The target is a bacterial CBS domain-containing protein.

Target sequence: MEHEPLLKSLMTPFPWSIALEATADEAQALMAEHNVRHLPVTDGGELVGILTDRDLKAVLARRTDNGDGLNVRDVFLSEAFVVDIDTRLADTLLEMAERHIGSVLITRKGRLAGVLTGSDACRAFGEYLNKRFPHEPGTDAA

Starting nanobody, numbered sequentially along its chain: DVQLVESGGGLVQPGGSLRLSCAASESKYTILRMAWYRQGPGEQRELVAVIGYGGSTKYADSVKGRFTISRDNAKNMVYLLMSNLRPEDTAVYYCNRGRNAPWGQGTQVTVSS

Structure prediction before any mutation:
């Protein structure tokens, strides 16, 4: 990494998201289809919150009606770890580590632009290490 | 967990103004959408105003033109400026980040001649 990497270089752009008016069943289906455990929540393109698989399951477990009539607006969290797209990547990663945050939502003027996970950071750093310190073909454990 | 604390209520004459504040307690998270609600005597809680993280706003018809919701993201604060107050604005005012979030104690606004 000869130049300081940017948030947009590591983030996943165009993340799967869900509208505020969508049903809980639609959200669960989207999470299952794309193997994601959280969905940014939008209203007219504006980031308004996050819906996590854990929180959705917790609400559904307390209900006896199997979530009939339950919408994303009824279960989402209106708080998330959010940074503007021009925030330094290093500052973002260090804050994620210090505060034990596994993902961050990235916005441009309140609109969802991307998502960055701790796994993304780990992958990027691993790829950098392989490039800087290429390993010899492995030796079998003898 | 984010705790919200309402303040700034009081007794005011009709036509007067008041500024309510909603402070987030210590949180590692940014509060995105925030709303003010109110509950008059013997009434159900009703939505008054909404503000999004990017500054978008929506208002109940009963308060349009008289109330202004605003926010300071650096301080994690949301405000409700109430102007030209009427006796029917008398209520306990609450800020909340979603219908499933815990409610605070609210702040009393009383408009009386």
């Amino acid at each position: 990494m000869e130049h300081e990497p940017l948030l947009k270089s590591l983030m996943t752009p165009f993340p799967w998201s869900i509208a505020l008016e969508a049903t809980a069943d639609e959200a669960q289906a989207l999470m299952a289809e794309h193997n994601v455990r959280h969905l940014p929540v939008t209203d007219g393109g504006e980031l308004v919150g996050i819906l996590t698989d854990r929180d959705l399951k917790a609400v559904l477990a307390r209900r006896t009606d199997n979530g009939d009539g339950l919408n994303v607006r009824d279960v989402f969290l209106s708080e998330a770890f959010v940074v503007d797209i021009d925030t330094r990547l290093a500052d973002t990663l260090l804050e994620m580590a210090e505060r034990h945050i596994g993902s961050v939502l990235i916005t441009r003027k309140g609109r969802l632009a991307g998502v960055l996970t701790g796994s993304d950071a780990c992958r990027a750093f691993g790829e950098y290490l392989n490039k800087r310190f290429p390993h010899e073909p492995g030796t079998d454990a003898a | 967990d984010v705790q919200l604390v309402e303040s700034g209520g009081g007794l005011v004459q009709p036509g007067g103004s008041l500024r309510l504040s909603c402070a987030a307690s210590e949180s590692k998270y940014t509060i995105l959408r925030m709303a003010w609600y109110r509950q008059g005597p013997g009434e159900q809680r009703e939505l008054v105003a909404v503000i999004g993280y990017g500054g978008s706003t929506k208002y109940a018809d009963s308060v349009k033109g008289r109330f202004t919701i605003s926010r300071d993201n650096a301080k994690n604060m949301v405000y409700l400026l109430m102007s030209n107050l009427r006796p029917e604005d008398t209520a306990v005012y609450y800020c909340n980040r979603g219908r499933n979030a815990p409610w605070g104690q609210g702040t009393q606004v009383t408009v009386s001649s």

Every structure and binding effect here is inferred by computation, and none has been measured.

## Candidate 1

Q: What do Y29Q in the nanobody's CDR1 loop and R99V in its CDR3 do together?

A: Computed binding goes down. The swaps remove an aromatic ring and a positive charge, but neither this candidate nor the starting design can be placed reliably on the target, so contacts cannot explain the drop.

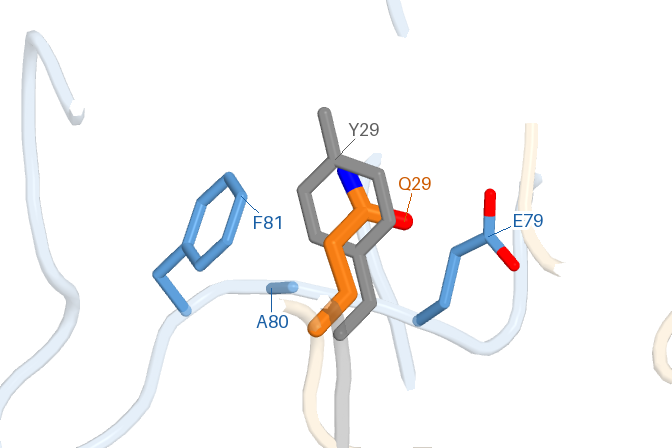
Y29Q, with the old side chain gray, the new one orange, and target Glu79, Ala80 and Phe81 blue. Each close-up shows one of several predicted models, with close polar atoms joined by dashes; the description keeps to bonds found in a majority of the models.

## Candidate 2

Q: How about K28M in CDR1 with R99N in CDR3?

A: Again, computed binding goes down. The binder gives up two positive charges, and its placement remains uncertain.

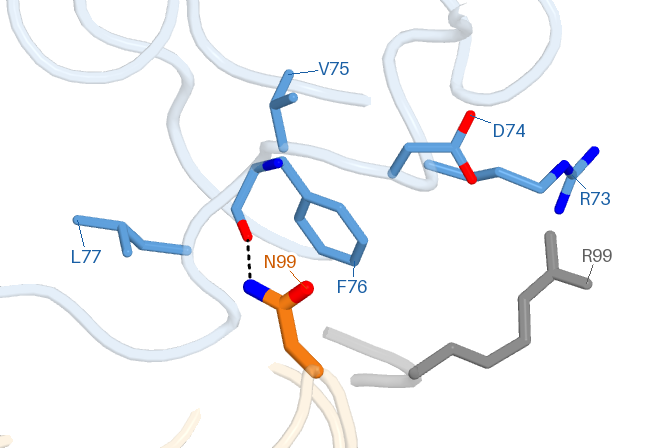
Binder swap R99N with target residues Arg73 through Leu77.

## Candidate 3

Q: What follows from L32Q in CDR1 and S56E in CDR2?

A: The pair sends computed binding down. A hydrophobic side chain turns polar and a small hydroxyl gives way to an acid, with no dependable structure to show which matters.

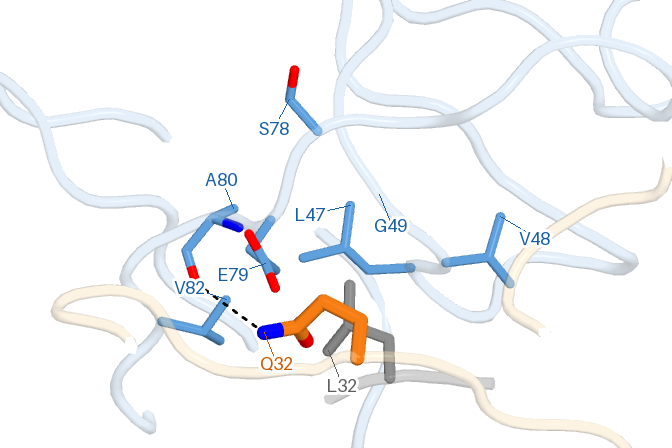
L32Q with target residues including Leu47, Val48, Gly49 and Ser78.

## Candidate 4

Q: And R33S alone, in CDR1?

A: Computed binding goes down when this long, charged side chain is shortened. Arginine may contribute something, though no contact can be assigned.

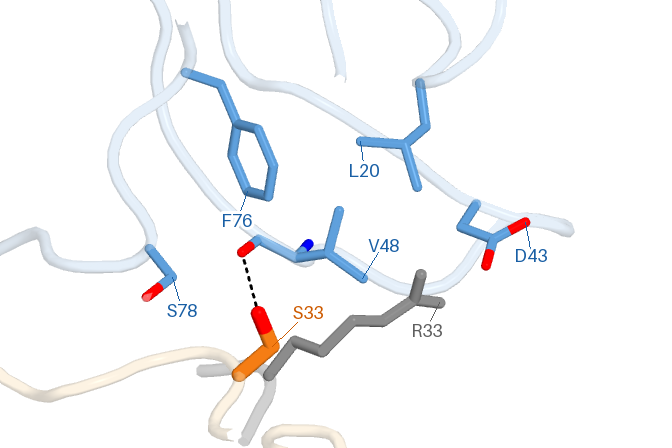
R33S with target Leu20, Asp43, Val48, Phe76 and Ser78.

## Candidate 5

Q: What does neutralizing a CDR3 charge with R97Q do?

A: Computed binding stays about level. There is still no trustworthy placement, and the starting design remains the baseline.

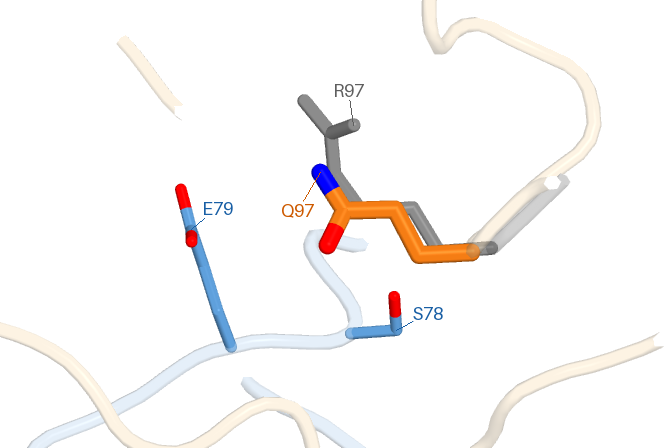
R97Q with target Ser78 and Glu79.

## Candidate 6

Q: What if R33G in CDR1 comes with K58R in CDR2?

A: Computed binding goes down, with the complex still undefined. Both candidates lacking binder Arg33 fall behind, although here the second swap could share the blame.

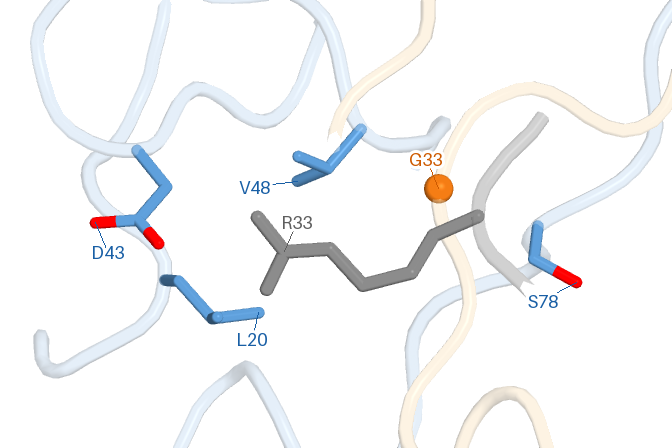
R33G with target Leu20, Asp43, Val48 and Ser78.

## Candidate 7

Q: What happens when G52Y puts an aromatic ring into CDR2?

A: Computed binding goes up sharply, and this becomes the baseline. The nanobody now takes a definite position, with its Tyr52 hydrogen-bonding to target Asp43 and resting against Glu46 and Val48. Tyrosine plausibly suits this mixed patch by offering a hydroxyl to an acid and a ring to nonpolar atoms, neither of which glycine has.

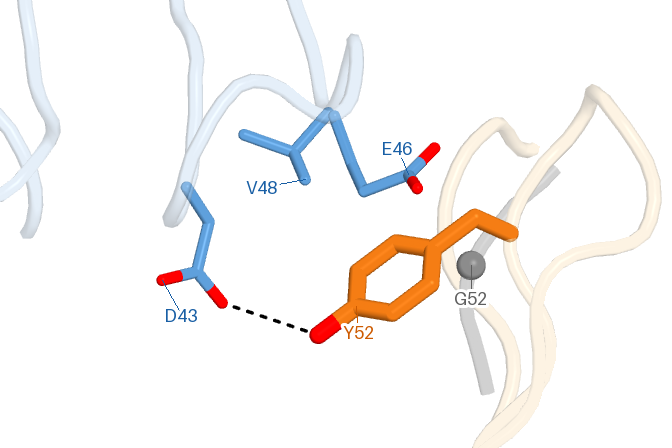
G52Y with target Asp43, Glu46 and Val48.

## Candidate 8

Q: With Tyr52 carried forward, how does I31H in CDR1 fare?

A: It takes computed binding down. Binder Ile31 only grazes target Ser78 and Glu79, whereas histidine lies against Glu79. The closer contact does not explain the loss.

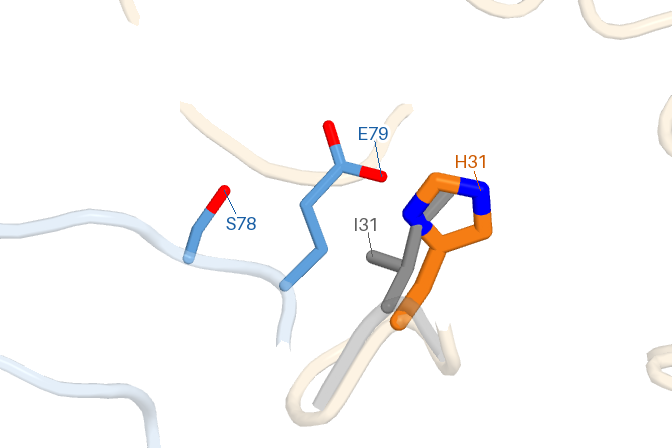
I31H with target Ser78 and Glu79.

## Candidate 9

Q: What comes of Y29F in CDR1 plus S56H in CDR2?

A: Computed binding goes down. Binder Phe29 keeps tyrosine's contacts with target Glu79, Ala80, Phe81 and Ile101, and adds target Arg99. Binder His56 touches target Glu46 but lacks serine's hydrogen bond to it. That lost bond is a plausible cause, though neither swap is tested alone.

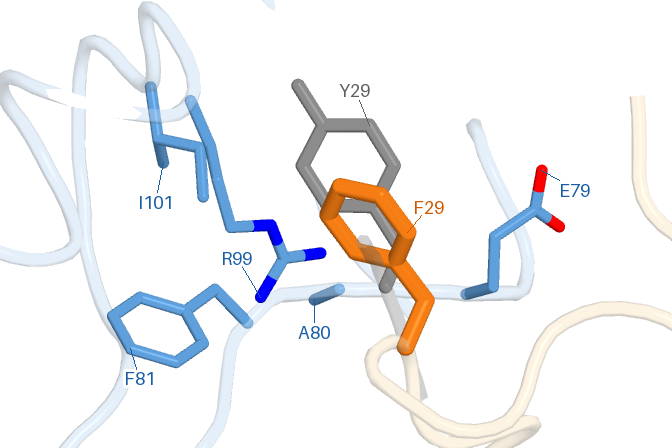
Y29F with target Glu79, Ala80, Phe81, Arg99 and Ile101.

## Candidate 10

Q: What about exchanging two tyrosines, through Y29N and Y52E?

A: Computed binding goes down steeply, and the nanobody's position becomes uncertain again. Binder Asn29 offers less surface to the patch around target Phe81, while binder Glu52 would bring negative charge beside target Asp43 and Glu46. Either could be responsible.

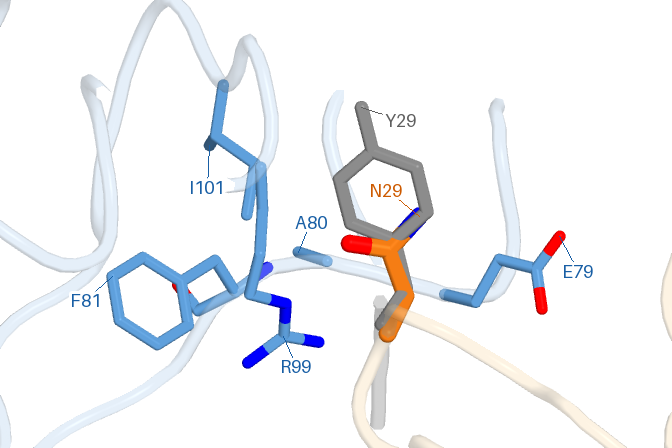
Y29N laid onto the baseline's pose, with target Glu79, Ala80, Phe81, Arg99 and Ile101.

## Candidate 11

Q: Where do K28I and L32N, both in CDR1, take the design?

A: Computed binding goes far down, leaving no reliable complex. In the baseline, binder Lys28 leans on target Arg99 and Ile101, with a backbone hydrogen bond to that arginine. Binder Leu32 covers target Leu47, Val48 and Gly49 and pairs its backbone with Ser78. Polar asparagine probably suits that hydrophobic patch poorly, but K28I may also contribute.

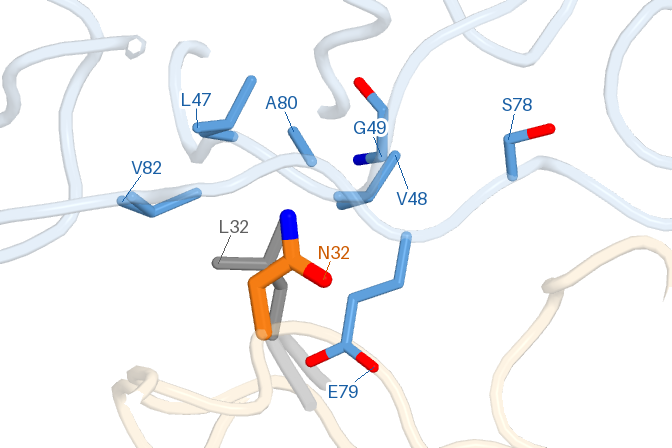
L32N with target residues including Leu47, Val48, Gly49 and Ser78.

## Candidate 12

Q: How do Y52E and S56W behave together in CDR2?

A: They drive computed binding down a long way, and the defined placement is lost. The side chains that hydrogen-bonded to target Asp43 and Glu46 are both gone. Both candidates with binder Glu52 fare badly, which fits charge repulsion without isolating it.

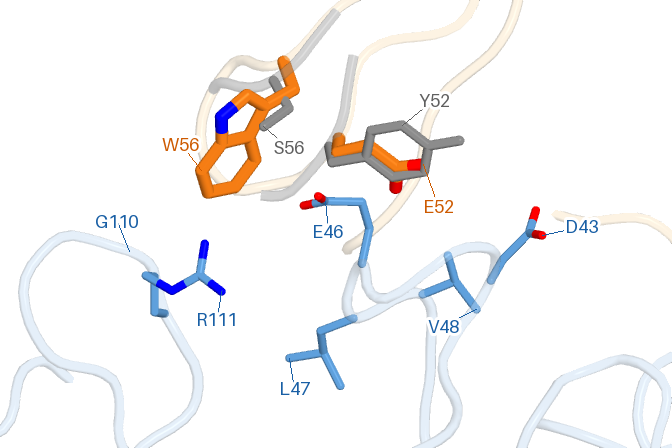
Y52E and S56W with target residues including Asp43, Glu46 and Val48.

## Candidate 13

Q: What is the effect of Y29L in CDR1 with G54S in CDR2?

A: Computed binding goes up, and both swaps join the baseline. Binder Leu29 still sits against target Glu79, Ala80 and Phe81, trading Ile101 for target Arg99. Where binder Gly54 merely brushed target Gly110, serine hydrogen-bonds to Glu46 and touches Arg111. Another hydroxyl for that acid is an appealing explanation, but the credit belongs to the pair.

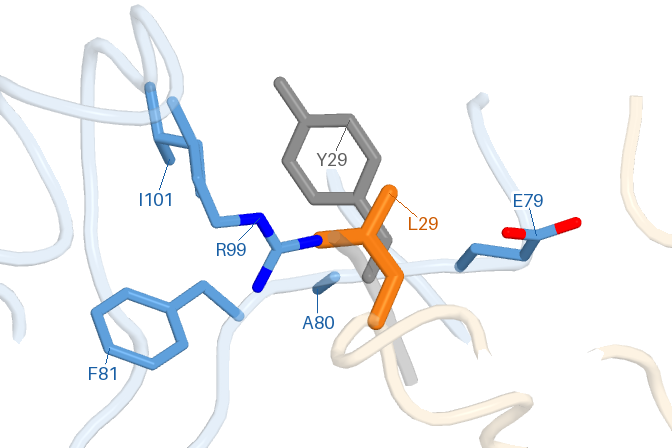
Y29L with target Glu79, Ala80, Phe81, Arg99 and Ile101.

## Candidate 14

Q: What about L29D in CDR1 alongside S56W in CDR2?

A: Computed binding goes down heavily. Binder Asp29 forms a salt bridge with target Arg99, but loses Phe81 and sits near the like charge of Glu79. Binder Trp56 touches target Glu46 without serine's hydrogen bond. Elsewhere, binder Lys28 loses its salt bridge to target Glu95, and binder Tyr52 gains packing against target Asp43. The repulsion and lost contacts seem to outweigh the gains.

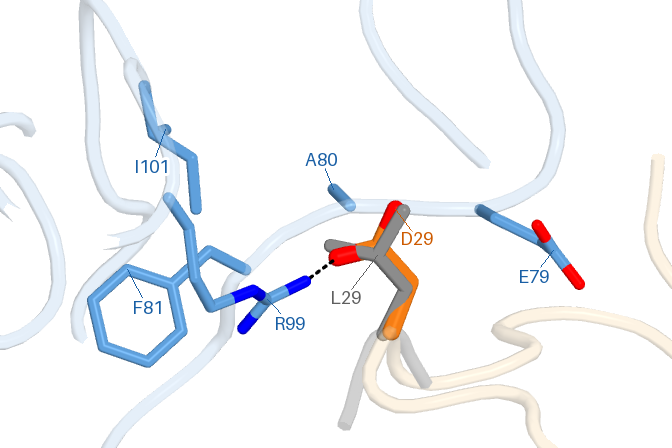
L29D with target Glu79, Ala80, Phe81, Arg99 and Ile101.

## Candidate 15

Q: What happens when K28F and T30I make CDR1 more hydrophobic?

A: Up goes computed binding, and both swaps are kept. Binder Phe28 gives up lysine's salt bridge to target Glu95, stays against target Arg99 and reaches Ile101. Binder Ile30 retains the backbone hydrogen bond with target Ala80 but loses Val82, while binder Leu29 leaves target Arg99. The ring's fit against nonpolar surface may outweigh these losses, though the two swaps cannot be separated.

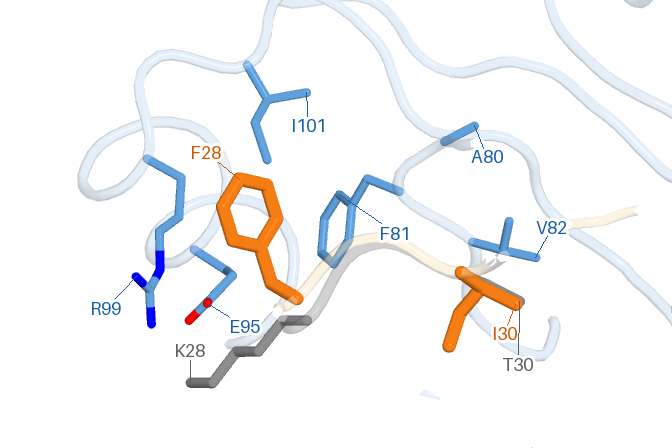
K28F and T30I with target Ala80, Phe81, Val82, Glu95, Arg99 and Ile101.

## What the predictions favor

Candidate 15 is the best overall, carrying K28F, Y29L, T30I, G52Y and G54S. Its computed binding is far above the start's, and its interface is predicted with moderate confidence.

Its sequence: DVQLVESGGGLVQPGGSLRLSCAASESFLIILRMAWYRQGPGEQRELVAVIYYSGSTKYADSVKGRFTISRDNAKNMVYLLMSNLRPEDTAVYYCNRGRNAPWGQGTQVTVSS

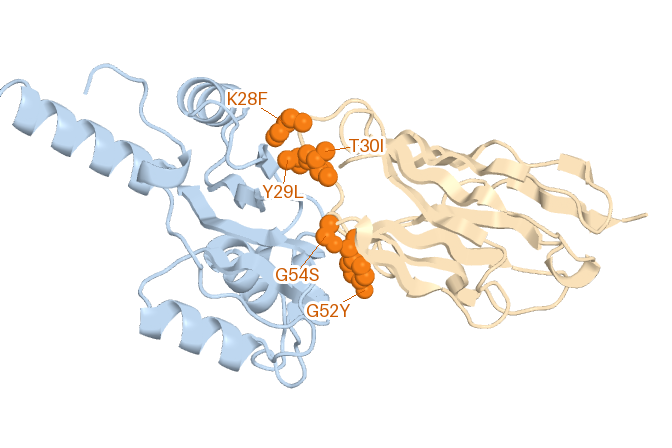
The final complex, with the target pale blue, the binder pale orange and the side chains that differ from the start as orange spheres.

In CDR2, the predictions favor hydroxyl-bearing side chains facing the target's acids. Binder Tyr52, the only improvement tested alone, spans target Asp43, Glu46 and Val48. Small serines at binder positions 54 and 56 both hydrogen-bond to target Glu46.

In CDR1, they favor hydrophobic side chains: Phe28 against target Arg99 and Ile101, Leu29 against target Glu79 through Phe81, and Leu32 over target Leu47 through Gly49. Backbone hydrogen bonds from binder positions 30 and 32 tie this loop to target Ala80 and Ser78. Single swaps also support keeping binder Ile31 and Arg33, the latter touching target Val48 in the final model.

The predictions disfavor acids at binder positions 29 and 52, polar amides at 32, and larger replacements for Ser56. These cautions all come from paired swaps, so they remain inferences about the individual positions.